User: Which surface of the target does this minibinder cover? The target is dimethyladenosine transferase from Paenibacillus popilliae, possibly just one domain of it.

Target sequence: MQTITNREQTQELSTDIHVITAEINAYKQIAGEAILEIGRRLKHVKENELIHGQYGNLLEAIEMDRSQAAKFAAYYTILSSRMYFCASNV

Starting binder: NKKKKKKLKRAKKLKKKIYKKYKKKEKEGAVFGPSLEEMDRVFDIIENGIPITPKQAKKYMLITTAIFFQILDDDEIEEAADFFDLLVENVQ

Modelled complex:
Amino acid sequence: MQTITNREQTQELSTDIHVITAEINAYKQIAGEAILEIGRRLKHVKENELIHGQYGNLLEAIEMDRSQAAKFAAYYTILSSRMYFCASNV
Amino acid sequence: NKKKKKKLKRAKKLKKKIYKKYKKKEKEGAVFGPSLEEMDRVFDIIENGIPITPKQAKKYMLITTAIFFQILDDDEIEEAADFFDLLVENVQ
């Protein structure tokens, strides 16, 4: 399965205001999701560090200081349990 | 519930902090994502005990995370956790 074209095509914005409104509202939530997914990944690497300094090298590569990284990881830690609770039965 | 009342008192103090810090950072062009208007709804839910669905709770936790992360300092993490606990308590 190759030569079949990549699904790459220029995406044009919808001309439907209701679609655009829904997209904008979705992007407002994406900021929070991005923060949590960054935190999830930073926590994962820190907890599963196989090589000494691996976490520090990661932080340098993504240009993030340790206090900022700790903040991301802390928000993921706080939210993961609470979002799990909300995803279960109510 | 005595623990809930204490957390609610802390949440009201946090609300004042958020408004003050957000307005300051907004003037500096240093905020993005959700607006304070969206946070007003979250504060209203907590303060008035408005029931919400699990889907709404997820949405509001994400909005709140986006604002708290930008605005709160590292030493305010426990206050953030209390706030999320209160929000979850309104889920029905």

Reply: It covers a mostly helical surface formed by the target's stretches from K28 to L36 and from K71 to V90. Hydrophobic side chains such as I35, F72, Y75, I78, L79 and M83 lie there alongside the positively charged K28, K71 and R82. The binder meets them mainly with its third and fourth helices. All structures and binding effects here are computed predictions, and none comes from a laboratory measurement.

User: The first step is F69->Y. The binder's F69, in helix 3, lies against the target's I35, K71, F72 and Y75, with a backbone hydrogen bond to K71. What happens?

Reply: The variant is predicted to bind more weakly, so the starting design stays. Tyrosine keeps those contacts, though the binder's A80 loses the target's Y75. The contacts explain little, but a hydroxyl may be costly in such greasy surroundings.

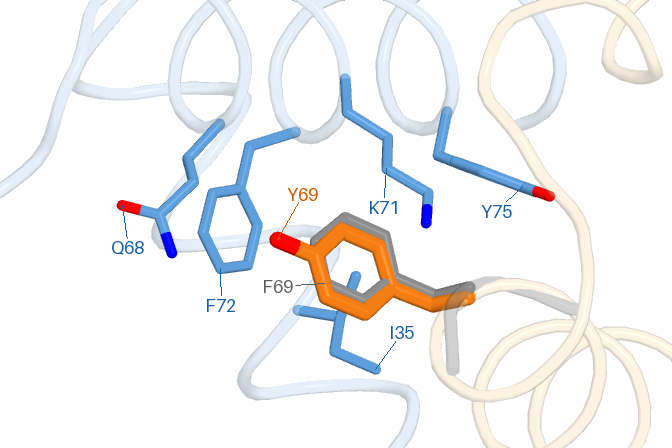
F69->Y beside the target's I35, K71, F72 and Y75, with the old side chain gray, the new one orange and target residues blue. In every panel, a dashed line is a polar contact in that particular model; the text counts only contacts that most of the models share.

User: What about D74->G, in helix 4? The aspartate only grazes the target's S67 and K71.

Reply: Predicted binding is about the same, and the swap is not kept. Glycine makes no lasting contact, and the binder's V88 loses the target's C86. The aspartate seems to contribute little here.

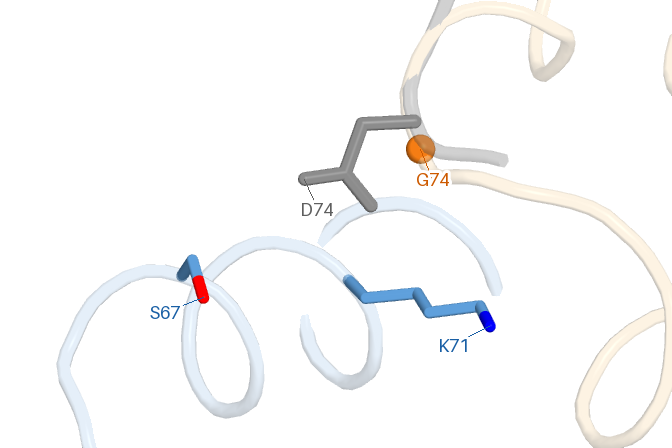
D74->G near the target's S67 and K71.

User: Next is F68->L + F84->A. The binder's F68 rests on the target's Y75, and F84 covers its I78 and L79.

Reply: This pair is predicted to bind more weakly and is dropped. Leucine hardly reaches Y75, and alanine touches the target's R82 in place of I78 and L79. The binder's M61 also loses L79, though T65 picks it up. Reduced hydrophobic coverage is the likely cost, but neither swap can be singled out.

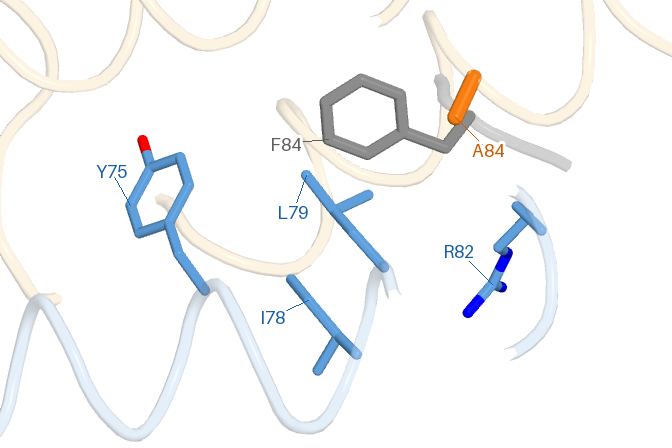
F84->A with the target's Y75, I78, L79 and R82.

User: And F69->N + A81->L? F69 sits among the target's I35, K71, F72 and Y75, while A81, in helix 4, touches its I78.

Reply: That design is predicted to bind much more weakly, and it is set aside. Asparagine keeps I35, F72 and the backbone bond but no longer packs against K71 or Y75. Leucine still touches I78. Like the tyrosine result, this suggests that position 69 prefers a nonpolar ring, although the leucine may share the blame.

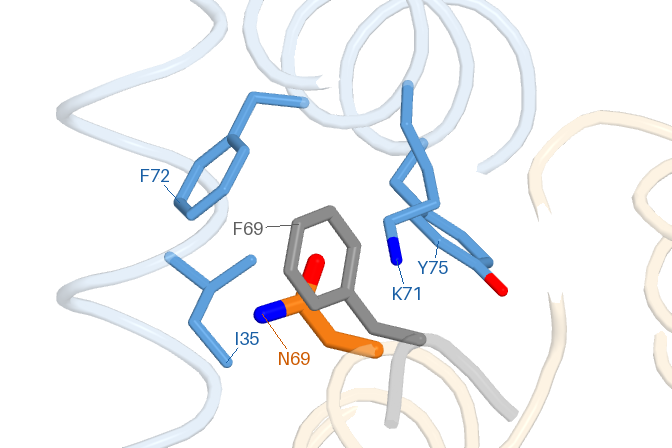
F69->N among the target's I35, K71, F72 and Y75.

User: How does L62->H + D85->E fare? The binder's L62 contacts the target's E33 and M83, and D85 forms a salt bridge with its R82.

Reply: It is predicted to bind more weakly, so neither swap stays. Histidine touches the target's G32 and E33 but gives up M83, while glutamate preserves the salt bridge. Losing the hydrophobic contact with methionine is a plausible cause, though the pair hides each swap's share.

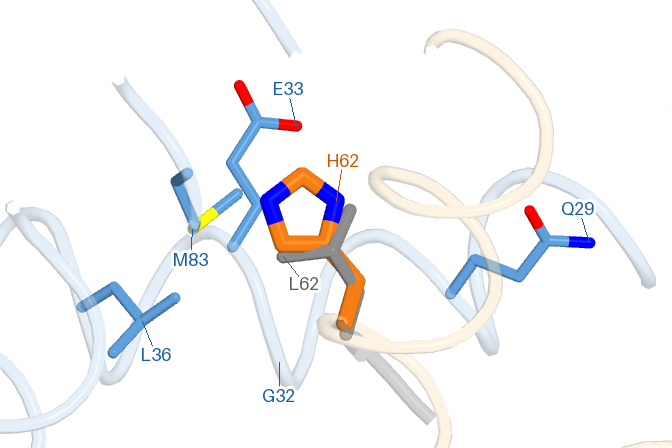
L62->H near the target's G32, E33, L36 and M83.

User: Take A57->L, in helix 3, where alanine just brushes the target's C86.

Reply: No real change in binding is predicted, and alanine stays. Leucine settles against C86, but the binder's V88 loses that residue and L62 loses the target's M83. The gain and losses may cancel.

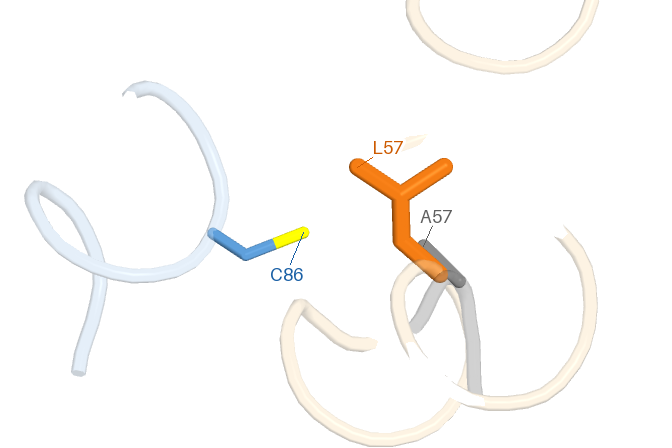
A57->L beside the target's C86.

User: Now F32->W + D85->F. The binder's F32, in a loop, skims the target's A31, and D85 pairs with its R82.

Reply: The result is predicted to bind more weakly and is not kept. Tryptophan makes fuller contact with A31. Phenylalanine lies against R82 but cannot form a salt bridge. That lost charge pairing could explain the drop, though the tryptophan may also matter.

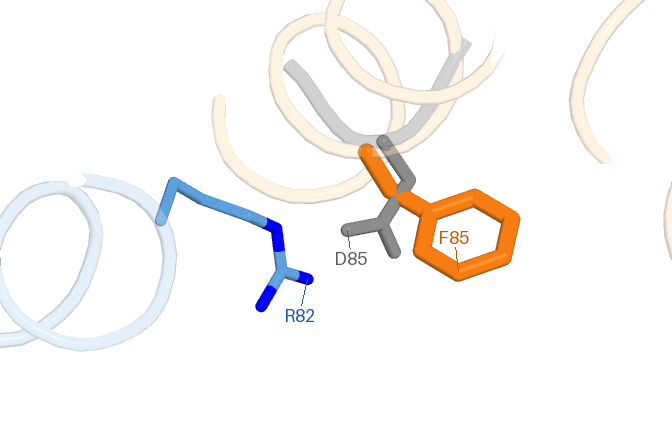
D85->F beside the target's R82.

User: What does F68->G + A81->E do? F68 leans on the target's Y75, and A81 on its I78.

Reply: Together they are predicted to bind more weakly, so both are dropped. Glycine has only a backbone hydrogen bond to Y75, and the binder's A80 loses that tyrosine too. Glutamate keeps I78 and adds a salt bridge to the target's R82. Removing the ring, and putting flexible glycine in a helix, seems the likelier cost.

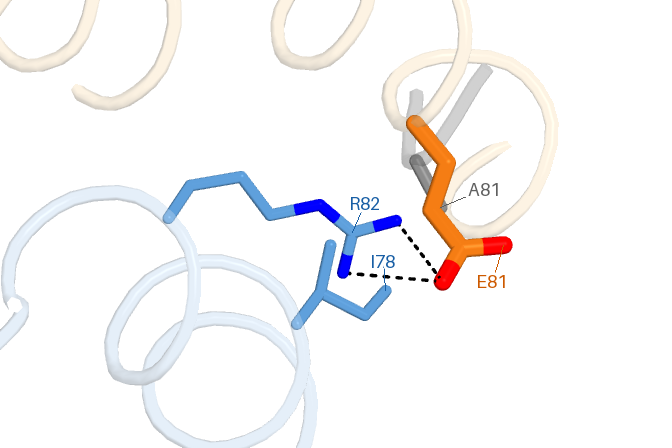
A81->E with the target's I78 and R82.

User: What about F32->D alone? The phenylalanine has only that faint contact with the target's A31.

Reply: It is predicted to bind more tightly and becomes the best design so far. Aspartate has no persistent target contact, so the contacts do not explain the gain. An acid may suit this loop better than a little-used aromatic ring, especially on such a lysine-rich binder.

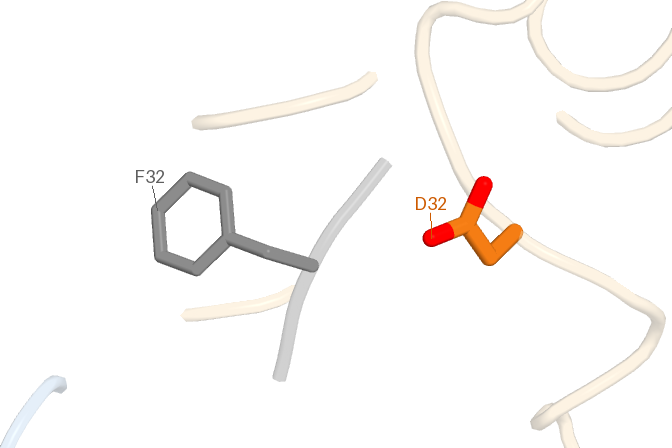
F32->D, with the old binder laid onto the new pose and no target residue near enough to be drawn.

User: Building on that, the next step is N1->D + K59->R. N1 makes no regular target contact, and K59, in helix 3, touches the target's Q29.

Reply: Predicted binding hardly moves, and neither swap is adopted. The aspartate finds no partner, and arginine touches Q29 as lysine does, probably because both are long and flexible.

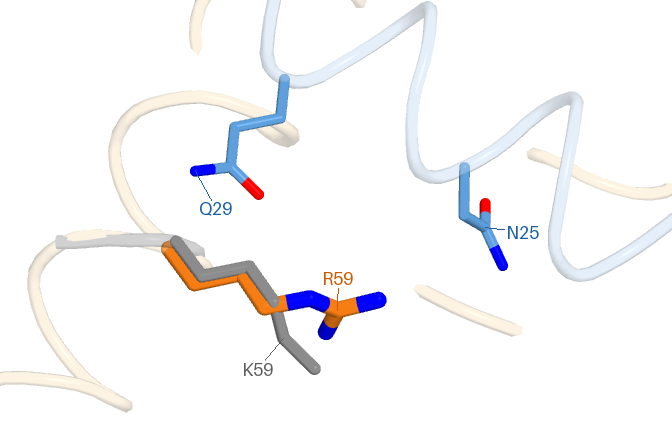
K59->R near the target's N25 and Q29.

User: Then A81->P + F84->Q, both in helix 4? A81 contacts the target's I78, and F84 now spans its I78, L79 and R82.

Reply: This variant is predicted to bind far more weakly and is discarded. Its placement on the target is too uncertain for contacts to be read. Proline can break a helix, and glutamine puts a polar group where a hydrophobic ring was, so either could be responsible.

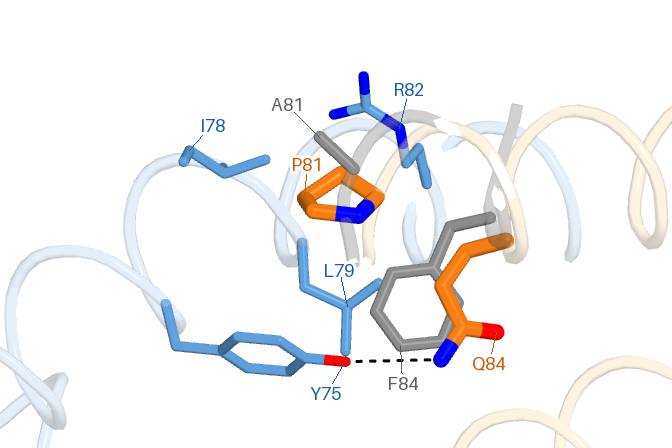
A81->P + F84->Q with the target's Y75, I78, L79 and R82.

User: How about K58->L? This helix 3 lysine lies against the target's M83.

Reply: It is predicted to bind about as tightly, so lysine stays. Leucine keeps M83 and adds the target's C86. The site apparently accepts a nonpolar side chain, but this extra contact brings no clear benefit.

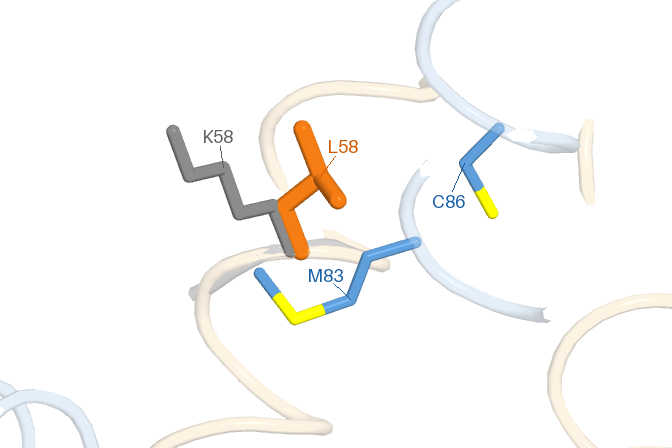
K58->L beside the target's M83 and C86.

User: And L72->R? The binder's L72, in a loop, makes a backbone hydrogen bond to the target's K71.

Reply: The prediction is essentially unchanged, and the swap is passed over. Arginine places its positive charge near K71 and the bond is no longer seen, with no evident penalty. Perhaps the loop leaves the charges room to stay solvated.

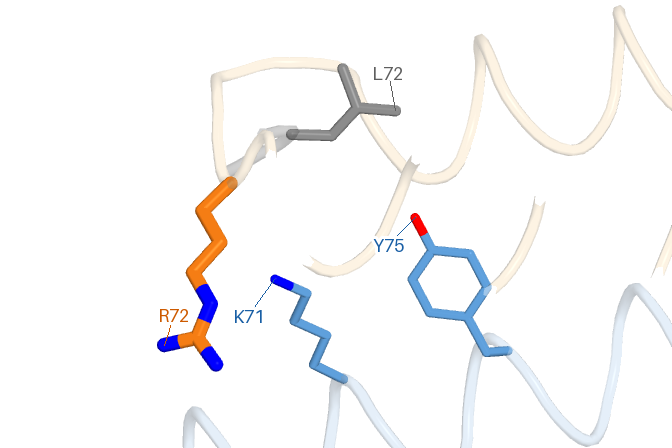
L72->R near the target's K71 and Y75.

User: What if K59->E reverses the charge on the residue touching the target's Q29?

Reply: Predicted binding stays level, and lysine remains. Glutamate also touches Q29. Since lysine, arginine and glutamate all serve, the sign of the charge seems unimportant beside this neutral partner.

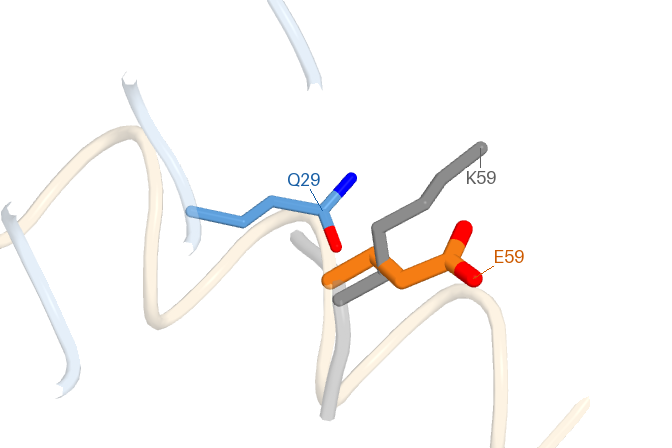
K59->E beside the target's Q29.

User: Next comes L72->D, again at the leucine whose backbone bonds to the target's K71.

Reply: This makes little difference to predicted binding and is not carried forward. Aspartate only grazes K71, and the binder's I71 takes over the backbone bond. The binder's T65 gains the target's Y75 and L79, while D74 loses a hydrogen bond to its S67. Position 72 appears to tolerate either charge.

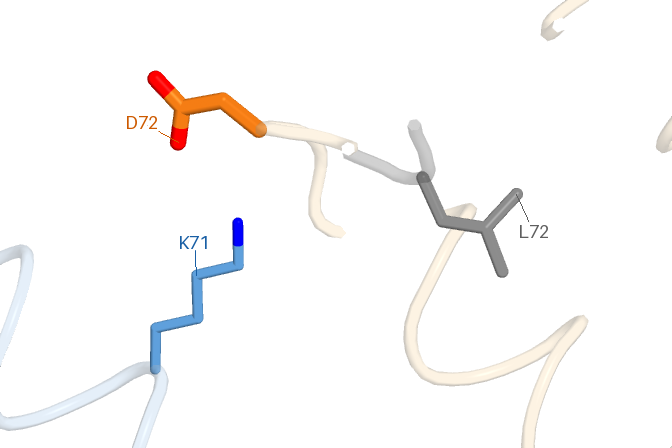
L72->D near the target's K71, with the old binder laid onto the new pose.

User: What happens with T65->R + A66->D? In helix 3, T65 touches the target's I35 and A66 its A31.

Reply: The design is predicted to bind much more weakly, and both swaps are rejected. Arginine reaches the target's I35, Y75 and L79 and hydrogen-bonds to the backbone of its G32, but aspartate loses A31. The binder's K59 and L62 also lose the target's Q29, and L62 loses E33. Larger, charged side chains probably fit poorly on this nonpolar patch and shift the helix.

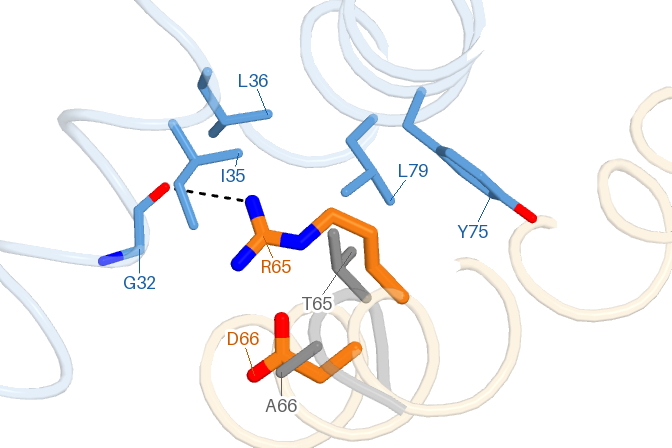
T65->R + A66->D with the target's G32, I35, L36, Y75 and L79, the old binder laid onto the new pose.

User: Consider F84->L + V88->I. F84 covers the target's I78, L79 and R82, and V88 meets its R82 and F85.

Reply: Binding is predicted to be much the same, so the best design so far stands. Leucine keeps the ring's partners, and isoleucine adds the target's C86. Given the alanine and glutamine variants, position 84 seems to need hydrophobic bulk more than a ring, though each came with a second swap.

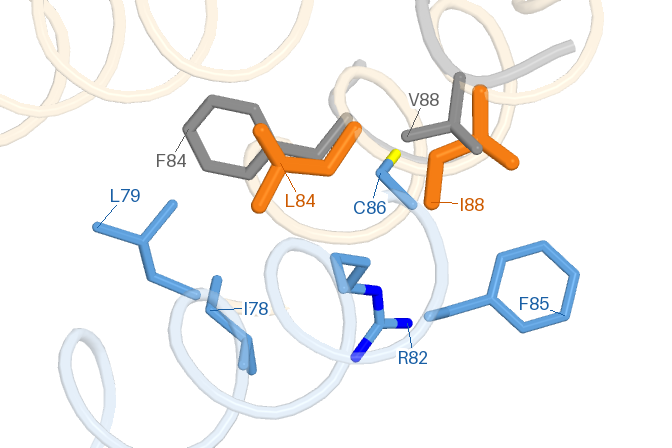
F84->L + V88->I against the target's I78, L79, R82, F85 and C86.

User: What about P34->I + K58->M? P34, in helix 2, has no lasting target contact, and K58 touches the target's M83.

Reply: The pair is predicted to bind more tightly, making it the best design so far. Isoleucine brushes the target's T21, I24, N25 and K28, while methionine lies along its M83, C86 and A87. The binder's P54 gains the target's N89, and F84 loses R82. Methionine may fit this patch better than lysine or branched leucine, or replacing proline may help helix 2. The credit cannot be divided.

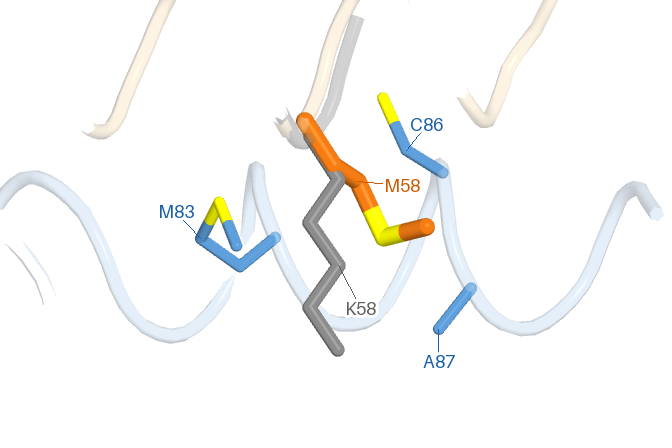
K58->M beside the target's M83, C86 and A87.

User: With those in place, how does A80->L + A81->E do? A80 now makes no regular target contact, and A81 touches the target's I78.

Reply: It is predicted to bind more tightly, and both swaps are kept. Leucine reaches the target's Y75, and glutamate stays against I78, this time without a salt bridge. The binder's F69 gains a backbone hydrogen bond to Y75, while L72 loses its bond to the target's K71 and I77 loses A74. Fuller coverage of Y75 is a plausible reason, though neither swap is tested alone. The result also suggests that glycine was the trouble in F68->G + A81->E.

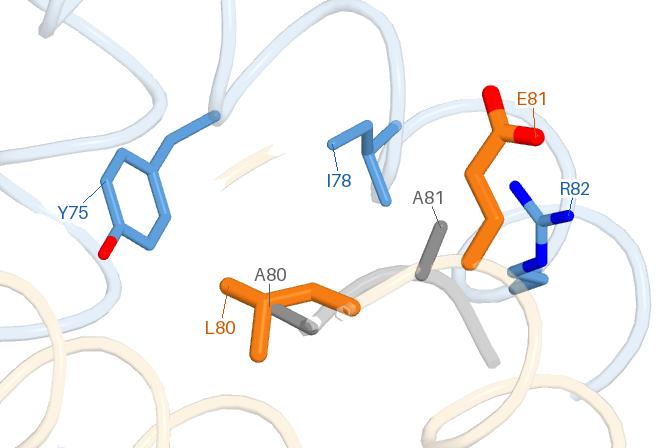
A80->L + A81->E with the target's Y75, I78 and R82.

User: Which design is best overall?

Reply: That last one, which carries F32->D + P34->I + K58->M + A80->L + A81->E. It is predicted to bind far more tightly than the starting design, and its interface is modelled with confidence. In this complex the binder's D32 forms a salt bridge with the target's K28, a contact not seen when that swap is first made.

Final binder: NKKKKKKLKRAKKLKKKIYKKYKKKEKEGAVDGISLEEMDRVFDIIENGIPITPKQAMKYMLITTAIFFQILDDDEIEELEDFFDLLVENVQ

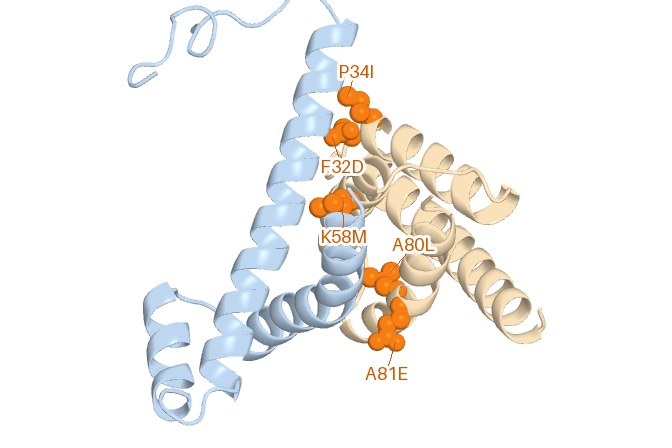
The whole final complex, with the target pale blue, the binder pale orange and the side chains that differ from the start as orange spheres.

User: So what does this target want from a binder?

Reply: The predictions favor hydrophobic coverage from helices 3 and 4. At the center, they favor the binder's F69 among the target's I35, K71, F72 and Y75, with F68 and L80 also against Y75. Binder position 84 suits phenylalanine or leucine over the target's I78 and L79. The binder's M58, M61 and L62 cover the target's M83, and compact, uncharged residues at binder positions 65 and 66 suit its I35 and A31.

Around that core, the favored design has acids at binder positions 32 and 85, facing the target's K28 and R82, along with I34 and E81. Binder positions 59 and 72 accept either charge, and position 74 can lose its side chain with little predicted effect.

The predictions argue against polar groups at binder position 69, shrinking 68, small or polar residues at 84, histidine at 62, charges at 65 and 66, losing the acid at 85, and proline within helix 4. Apart from tyrosine at 69, these warnings come from paired swaps, so they are less certain for any single position.